How does a small protein grip a surface that offers so little to hold? This site on 5-carboxymethyl-2-hydroxymuconate Delta-isomerase combines a helical face rich in alanine and valine with a border of charged side chains, amides and exposed backbone. A binder has to cover the greasy part while compensating polar groups for the water they lose.

The target sequence is: MPHLIVEYSENLTQFDPSACLAAANVALVASGHFEEVDVKSRAHCISTFRIGEQPNGRAFVAARLFILSGRSLQIKQDLSLRILQTLQEQVPSGTGMATQISVEVVDIDRGCYAKVVVEG

The starting design, a 64-residue minibinder with two helices, is: NSFMSEEEMAQFLSDLLYVYIDRIAELKKKIKAGSEGEEEYRKRIERLERLAERIMKRLRKLLN

Predicted complex (target, then binder):
């Protein structure tokens, strides 16, 4: 743990998910709440989507950060804001595309989590 | 709730700068390799170059 999942609408053609994930990982490590090697992120391009009742001109980037339960609300807020700032920098502005960016921090039940590392 | 010290901010900005420079180089290699979507890659490079320039300006201010 943690895992960051970023979903973005396909119409964000100038959005670089690789740069976004790398920058988000840097921000998560800089928060001081995780071991560097444990921060894992992935992105999914969403080809089928709708935002409200308009067919065009709207986009989204939606991130979910999954963490082990037990962190304070202040820590979770700090994490969400760090990720939000990273995503905001990655999305072009002034292109005529209205983009909604959101971040959720989701607790995973610590008592039900299992992990192993396989040496390389 | 944490405030970055000037040293912590400089380290964070340096790490971000390295990420963007590395990605720009990777995209340029994809273009030279003839990967599909060259125009898209060039637009992404332009954006990343602007981000890197902003980071470099912030770093120079902190280190002066």
């Amino acid at each position: 743990m943690p895992h960051l999942i970023v979903e973005y609408s396909e119409n964000l053609t100038q959005f670089d998910p690789s740069a976004c994930l790398a920058a988000a990982n840097v921000a998560l490590v800089a928060s001081g709440h995780f071991e560097e090697v444990d921060v894992k992120s992935r992105a999914h391009c969403i080809s089928t989507f709708r935002i409200g009742e308009q067919p065009n001109g709207r986009a989204f980037v939606a991130a979910r950060l999954f963490i082990l339960s037990g962190r304070s609300l202040q820590i979770k807020q700090d994490l969400s804001l760090r990720i939000l700032q990273t995503l905001q920098e990655q999305v072009p502005s002034g292109t005529g595309m209205a983009t909604q960016i959101s971040v959720e921090v989701v607790d995973i039940d610590r008592g039900c989590y299992a992990k192993v590392v396989v040496e390389g | 709730n944490s405030f970055m010290s000037e040293e912590e901010m400089a380290q964070f900005l340096s790490d971000l700068l390295y990420v963007y420079i590395d990605r720009i180089a990777e995209l340029k290699k994809k273009i030279k390799a003839g990967s599909e979507g060259e125009e898209e890659y060039r637009k992404r490079i332009e954006r990343l170059e602007r981000l890197a320039e902003r980071i470099m300006k912030r770093l120079r201010k902190l280190l002066n």

All structures and binding outcomes here are computed, not measured. Each trial makes a substitution in the baseline, the best binder so far.

Problem: Binder Phe12, in the first helix, rests against target Val26, Ala27 and Ala30. Does Phe12→Leu make this a weaker binder?

Solution: Yes, it is predicted to be weaker, so Phe12 stays. Leucine meets target Val29 instead, while binder Arg44 loses its hydrogen bond to the target backbone and binder Leu48 leaves target Ala19. The broad ring may help seat the whole binder.

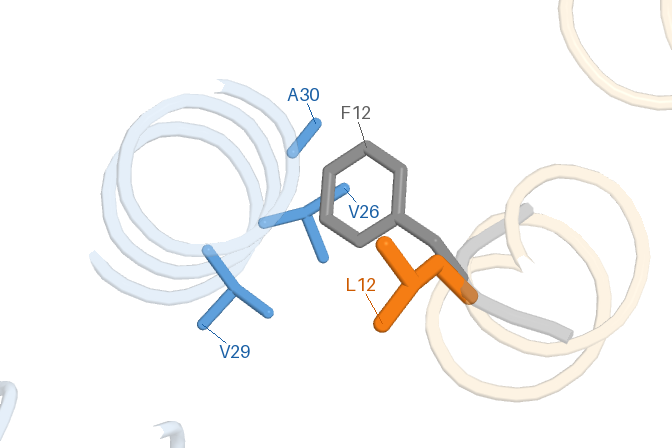
Phe12→Leu near target Val26, Val29 and Ala30, with the old binder laid onto the new pose, the old side chain gray, the new one orange and target residues blue. In every panel, a dashed line is a polar contact in that particular model; the text follows the consensus of the predictions, so the two can differ.

Problem: One turn along, binder Leu16 sits against target Ala23. Should Leu16→Met be considered a gain-of-binding variant?

Solution: No, predicted binding falls sharply, and Leu16 stays. The variant has no reliable bound arrangement to inspect. Perhaps branched leucine fits over the small alanine in a way that longer, more flexible methionine cannot.

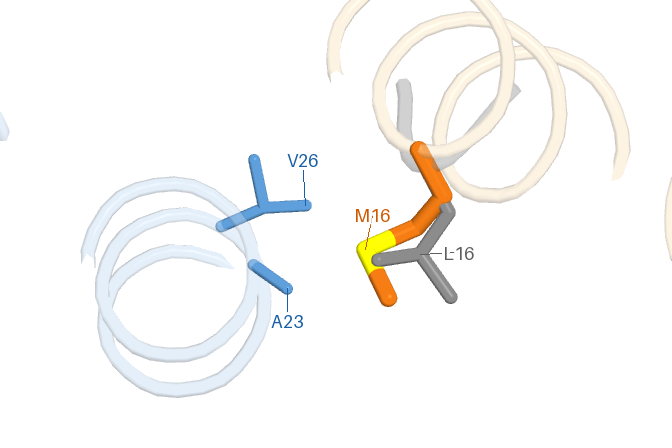
Leu16→Met beside target Ala23 and Val26.

Problem: Ser2, in the binder's opening loop, hydrogen-bonds to target Arg82. Is the Ser2→Tyr variant going to bind worse?

Solution: No, it is expected to bind about equally, and the baseline stands. Tyrosine gives up the hydrogen bond and leans on target Asp78, apparently an even trade at the edge of the site.

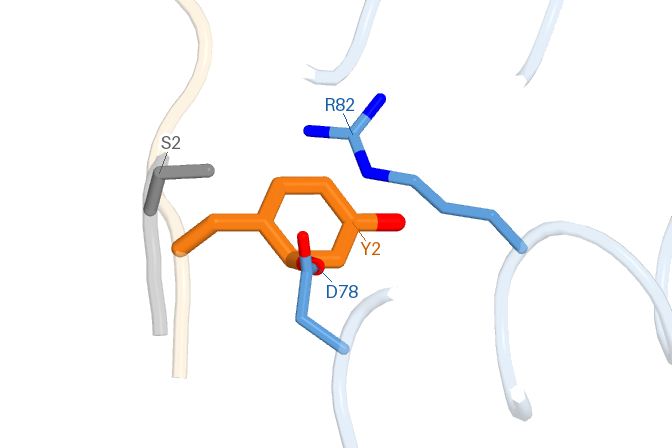
Ser2→Tyr with target Asp78 and Arg82.

Problem: Binder Tyr20, in the first helix, covers target Ala23 and hydrogen-bonds to target Gln90. If we make Tyr20→Val, do we lose affinity?

Solution: Yes, computed affinity drops steeply, so Tyr20 remains. No convincing complex emerges. Valine has neither the ring's reach nor its hydroxyl, so it probably cannot span the two target helices as tyrosine does.

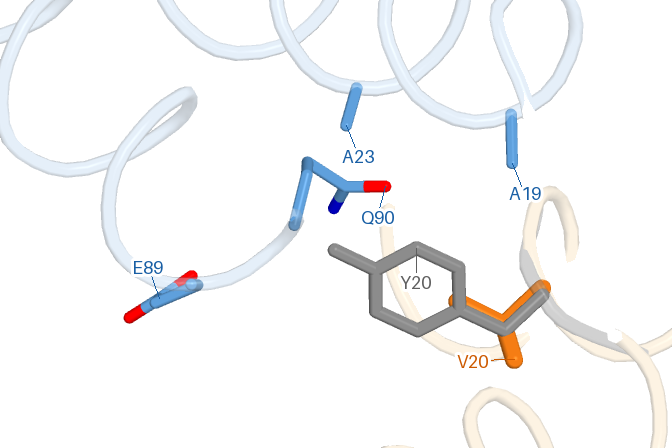
Tyr20→Val, laid onto the earlier design's pose, with target Ala19, Ala23, Glu89 and Gln90.

Problem: Binder Glu40, in the second helix, lies against Thr13 in a target loop. May I ask whether Glu40→Thr is bad news for binding?

Solution: No, the prediction is good news, and Thr40 enters the baseline. Threonine only grazes target Thr13. Binder Arg44 also loses its salt bridge to target Asp16, and binder Arg47 its hydrogen bond to the backbone of target Gln90. These contacts do not explain the gain.

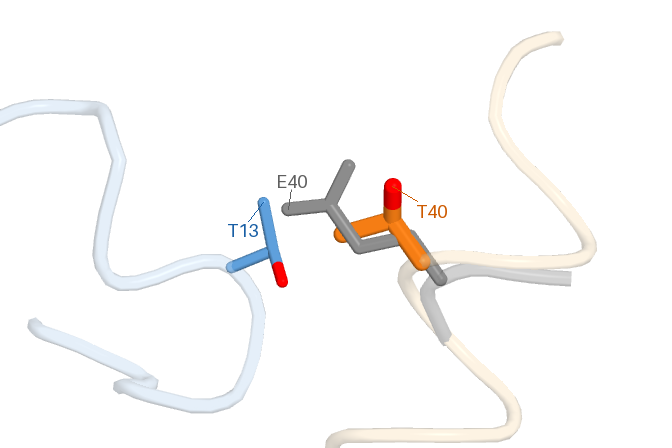
Glu40→Thr beside target Thr13.

Problem: Binder Lys43, in the second helix, rests on target Gln14. How does Lys43→Leu stack up against the baseline?

Solution: It is roughly level in predicted binding and is not kept. Leucine brushes target Thr13 and Gln14, suggesting that neither lysine's charge nor its closer contact contributes much.

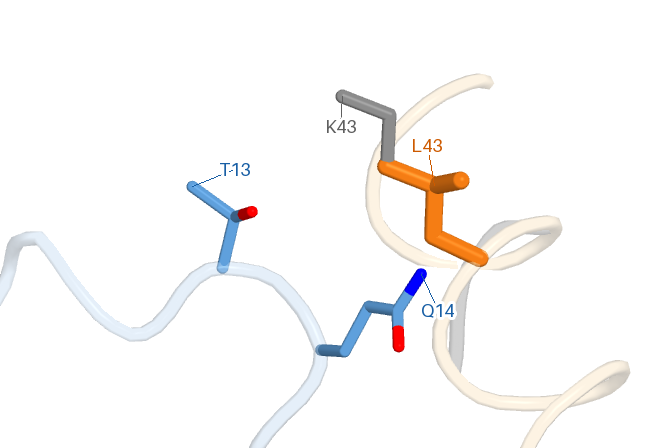
Lys43→Leu with target Thr13 and Gln14.

Problem: Binder Leu51, farther along the second helix, contacts target Glu89. Does Leu51→Ile weaken the binder?

Solution: No, modelled binding is stronger, and Ile51 joins Thr40 in the baseline. Isoleucine lies against both Glu89 and Gln90 of the target. Moving the branch closer to the backbone plausibly gives a better fit against the carbon stems of these polar residues.

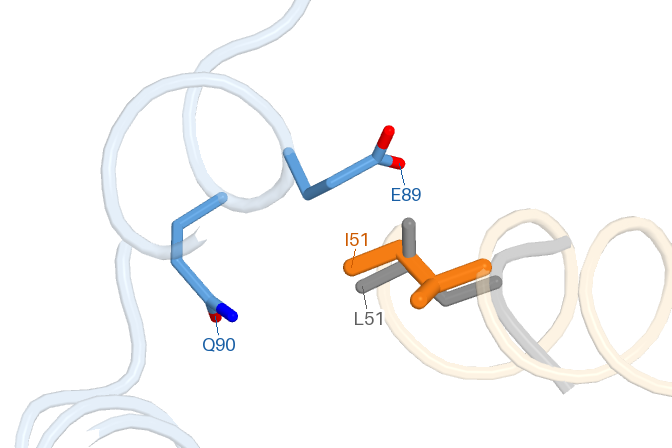
Leu51→Ile beside target Glu89 and Gln90.

Problem: Binder Asp22, in the first helix, makes no lasting contact with the target. Should Asp22→Glu count as a gain of binding?

Solution: No, the computed effect is neutral, and Asp22 stays. Glutamate carries the same charge one carbon farther out and still finds no steady partner.

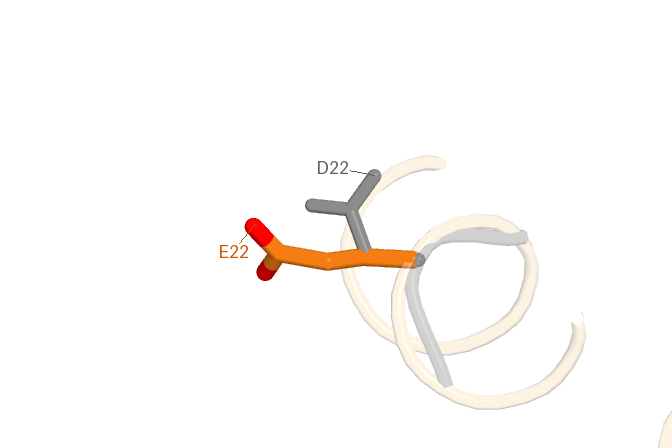
Asp22→Glu, with no target residue close enough to draw.

Problem: Asn1, at the binder's tip, just brushes target Asp78. Will the Asn1→Gln variant bind worse?

Solution: No, about equally in the prediction, leaving the baseline as it is. The longer amide makes no persistent target contact, so the original light touch is probably worth little.

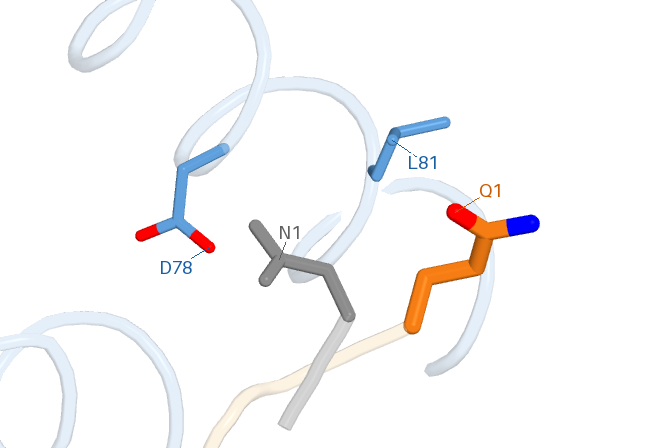
Asn1→Gln near target Asp78 and Leu81.

Problem: Binder Glu46, in the second helix, grazes target Gln14. If we make Glu46→Asp, do we lose affinity?

Solution: No, predicted affinity is kept, and the baseline is unchanged. Aspartate preserves the charge but has no regular contact with the target, as might be expected when a marginal side chain is shortened.

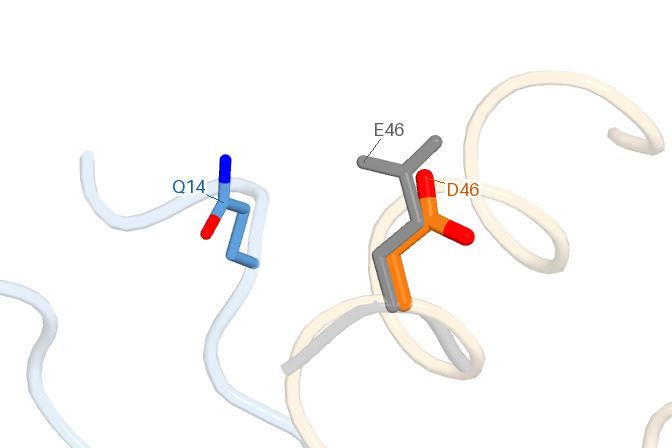
Glu46→Asp near target Gln14.

Problem: Glu46→Leu replaces that same binder acid, lightly touching target Gln14, with a hydrocarbon. Might this be bad news for binding?

Solution: The prediction is neither good nor bad, so Glu46 remains. Leucine does not settle against the target either. Together, the two substitutions suggest that binding depends little on charge at this position.

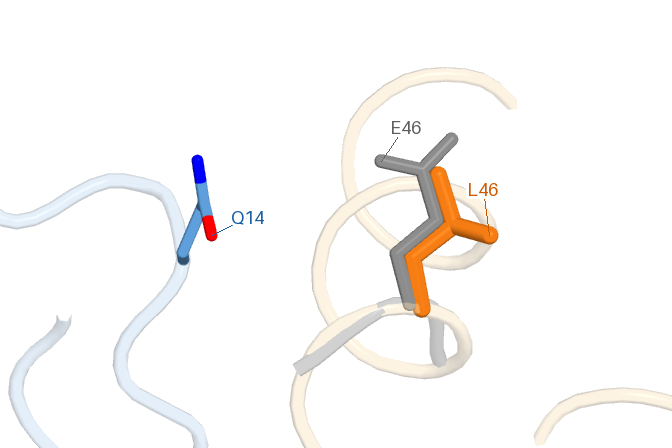
Glu46→Leu near target Gln14.

Problem: Binder Arg23, in the first helix, lies across target Asp16, Ser18 and Ala19, forming a salt bridge with the aspartate. How does Arg23→Lys compare with the baseline?

Solution: It falls far behind in computed binding, and Arg23 stays. The variant cannot be placed on the target with confidence. Since lysine is also positive, the likely difference is arginine's longer reach and its flat guanidinium group, which can donate several hydrogen bonds at once.

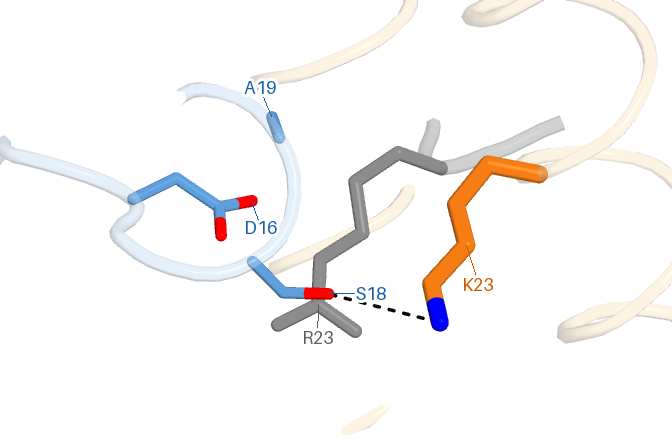
Arg23→Lys with target Asp16, Ser18 and Ala19.

Problem: Binder Arg47, in the second helix, hydrogen-bonds to the backbone of target Glu89 and leans on target Pro92. Does Arg47→Glu make a weaker binder?

Solution: Yes, it is predicted to be much weaker and is discarded. No dependable binding geometry appears. A target helix ends here, exposing backbone carbonyl oxygens. Glutamate cannot donate hydrogen bonds to them, and its charge is probably unwelcome near those oxygens and target Glu89.

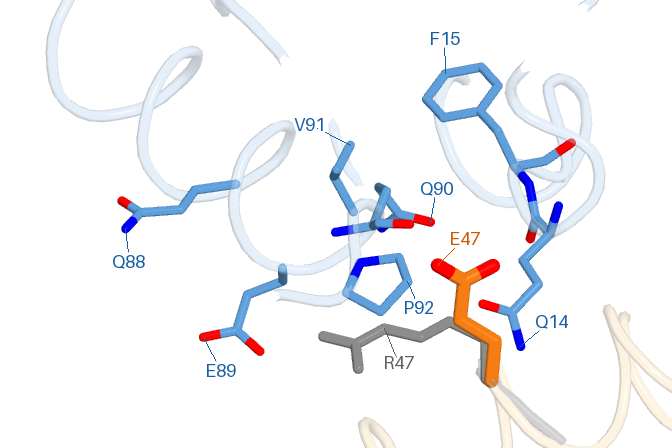
Arg47→Glu, laid onto the earlier design's pose, with target Gln14, Phe15 and Gln88 through Pro92.

Problem: Binder Leu48, in the second helix, nestles against target Asp16 and Ala19. Should Leu48→Val be considered a gain-of-binding variant?

Solution: No, it is modelled as neutral, and Leu48 remains. The shorter valine only skims both partners, while binder Val19 gains a contact with target Val26. The two changes may offset each other.

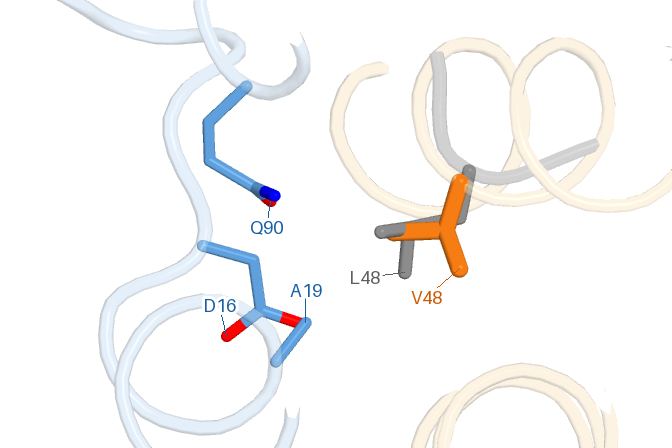
Leu48→Val with target Asp16, Ala19 and Gln90.

Problem: Binder Arg54, late in the second helix, forms a salt bridge with target Glu89. Is the Arg54→Val variant going to bind worse?

Solution: Yes, far worse by prediction, so Arg54 stays. How the variant would sit on the target is uncertain. Losing the charge pair is a plausible cause, and valine's poorer fit to helical structure may add to the cost.

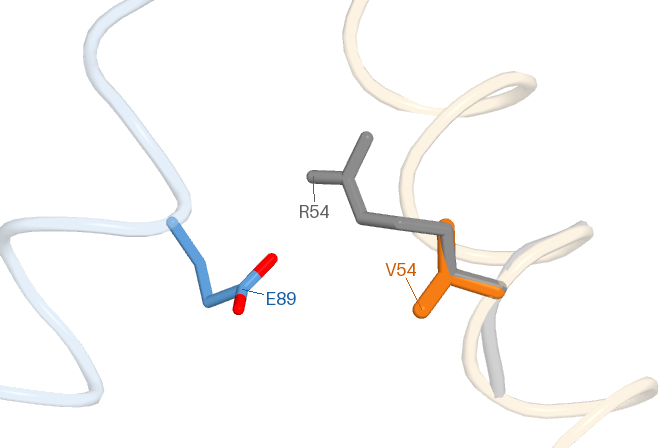
Arg54→Val, laid onto the earlier design's pose, with target Glu89.

Problem: Binder Arg47 still touches target Pro92 and hydrogen-bonds to the backbone of target Glu89. If we make Arg47→Asn, do we lose affinity?

Solution: No, we gain predicted affinity, and Asn47 joins Thr40 and Ile51 in the baseline. Asparagine hydrogen-bonds to the backbones of target Gln14 and Gln90 while resting against target Gln14 and Pro92. Binder Arg50 picks up the bond to the target's Glu89 backbone and also contacts Pro92. The compact amide seems to link two stretches of the target while a neighbor does arginine's old job. Unlike glutamate, it donates hydrogen bonds and brings no negative charge.

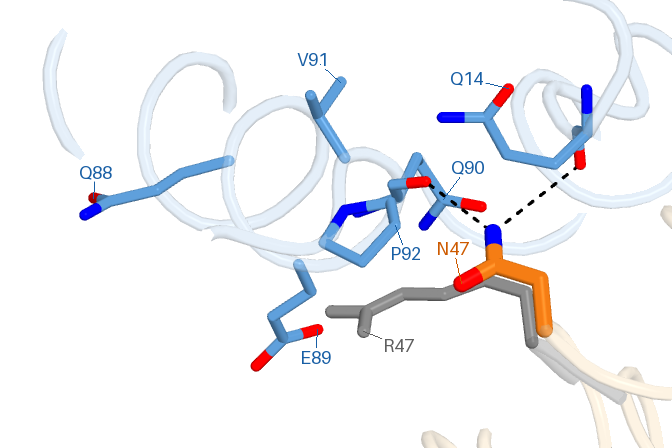
Arg47→Asn with target Gln14 and Gln88 through Pro92.

Problem: Binder Lys43 now shares its partner, target Gln14, with binder Asn47. In this setting, may I ask, is Lys43→Leu bad news for binding?

Solution: It is neither good nor bad for computed binding, and Lys43 stays. Leucine rests on target Gln14 too, suggesting that a hydrocarbon surface is enough for this contact.

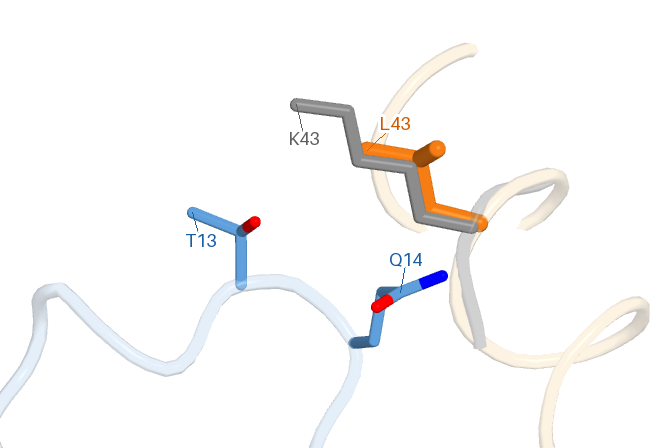
Lys43→Leu beside target Thr13 and Gln14.

Problem: Binder Lys32, near the end of the first helix, has no consistent target partner. How does Lys32→Ala stack up against the baseline?

Solution: Predicted binding is roughly level, and the substitution is not carried forward. Alanine finds no partner either, so this position probably lies too far from the interface for the lost charge to matter.

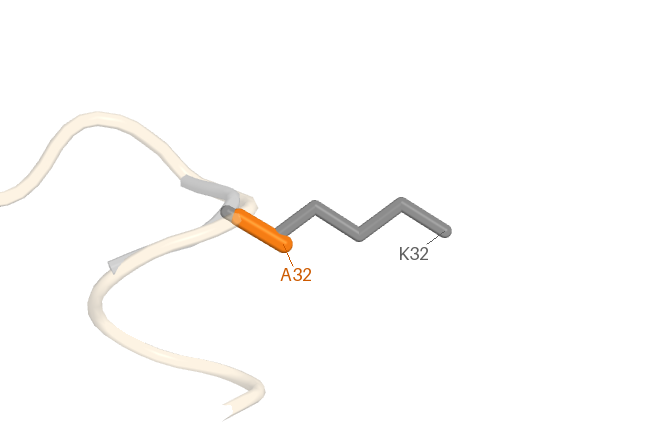
Lys32→Ala, with no target residue near enough to show.

Problem: Binder Asp15, in the first helix, lightly touches target Val26. Does reversing its charge with Asp15→Lys make a weaker binder?

Solution: No, modelled binding is essentially unchanged, and Asp15 remains. Lysine makes fuller contact with target Val26, presumably through its carbon chain. Valine has no charge to pair with, which may explain why either sign is tolerated.

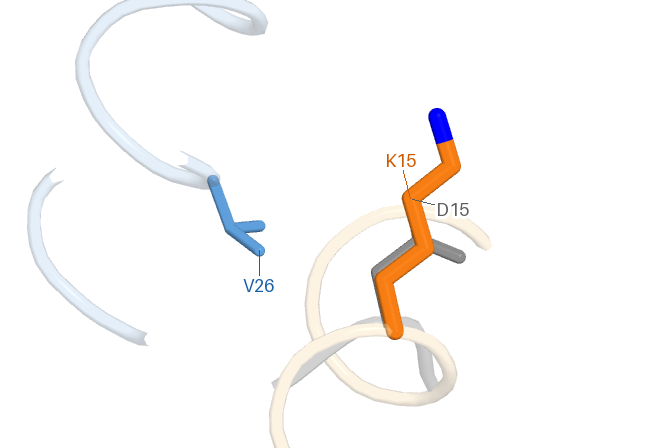
Asp15→Lys beside target Val26.

The best design overall is Glu40→Thr/Arg47→Asn/Leu51→Ile. It is predicted to bind far better than the starting design, and its interface is modelled with confidence.

Its sequence is: NSFMSEEEMAQFLSDLLYVYIDRIAELKKKIKAGSEGEETYRKRIENLERIAERIMKRLRKLLN

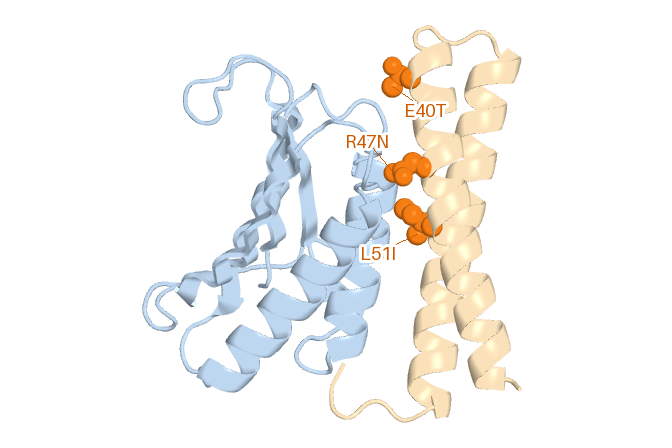
The whole final complex, with the target pale blue, the binder pale orange and the side chains that differ from the start as orange spheres.

So what does this target want? Along the binder's first helix, the predictions favor particular shapes over the target's small hydrophobic residues. Binder Phe12 spreads a ring over target Val26, Ala27 and Ala30, while Leu16 fits a branched chain against target Ala23 and Val26. Binder Tyr20 covers target Ala19 and Ala23 and hydrogen-bonds to target Gln90. Being hydrophobic does not appear sufficient at any of the three.

At the polar border, the predictions favor arginines facing the target's acids. Binder Arg23 and Arg44 both pair with target Asp16 in the final model, though only Arg23 is tested by substitution. Binder Arg54 also looks worth keeping, even though the final salt bridge to target Glu89 comes from binder Arg58. The target's exposed backbone is best served, among the residues tried, by a small neutral amide at binder position 47, supported by Arg50. Isoleucine is favored at binder position 51, and threonine at 40 for reasons the contacts leave open.

The predictions argue against an acid at binder position 47, valine at 20 or 54, and the seemingly mild choices of leucine at 12, methionine at 16 and lysine at 23. The substitutions tried at binder positions 1, 2, 15, 22, 32, 43, 46 and 48 make little computed difference, so these look like the safer places to vary while preserving the rings, arginines and backbone hydrogen bonds that carry the modelled interface.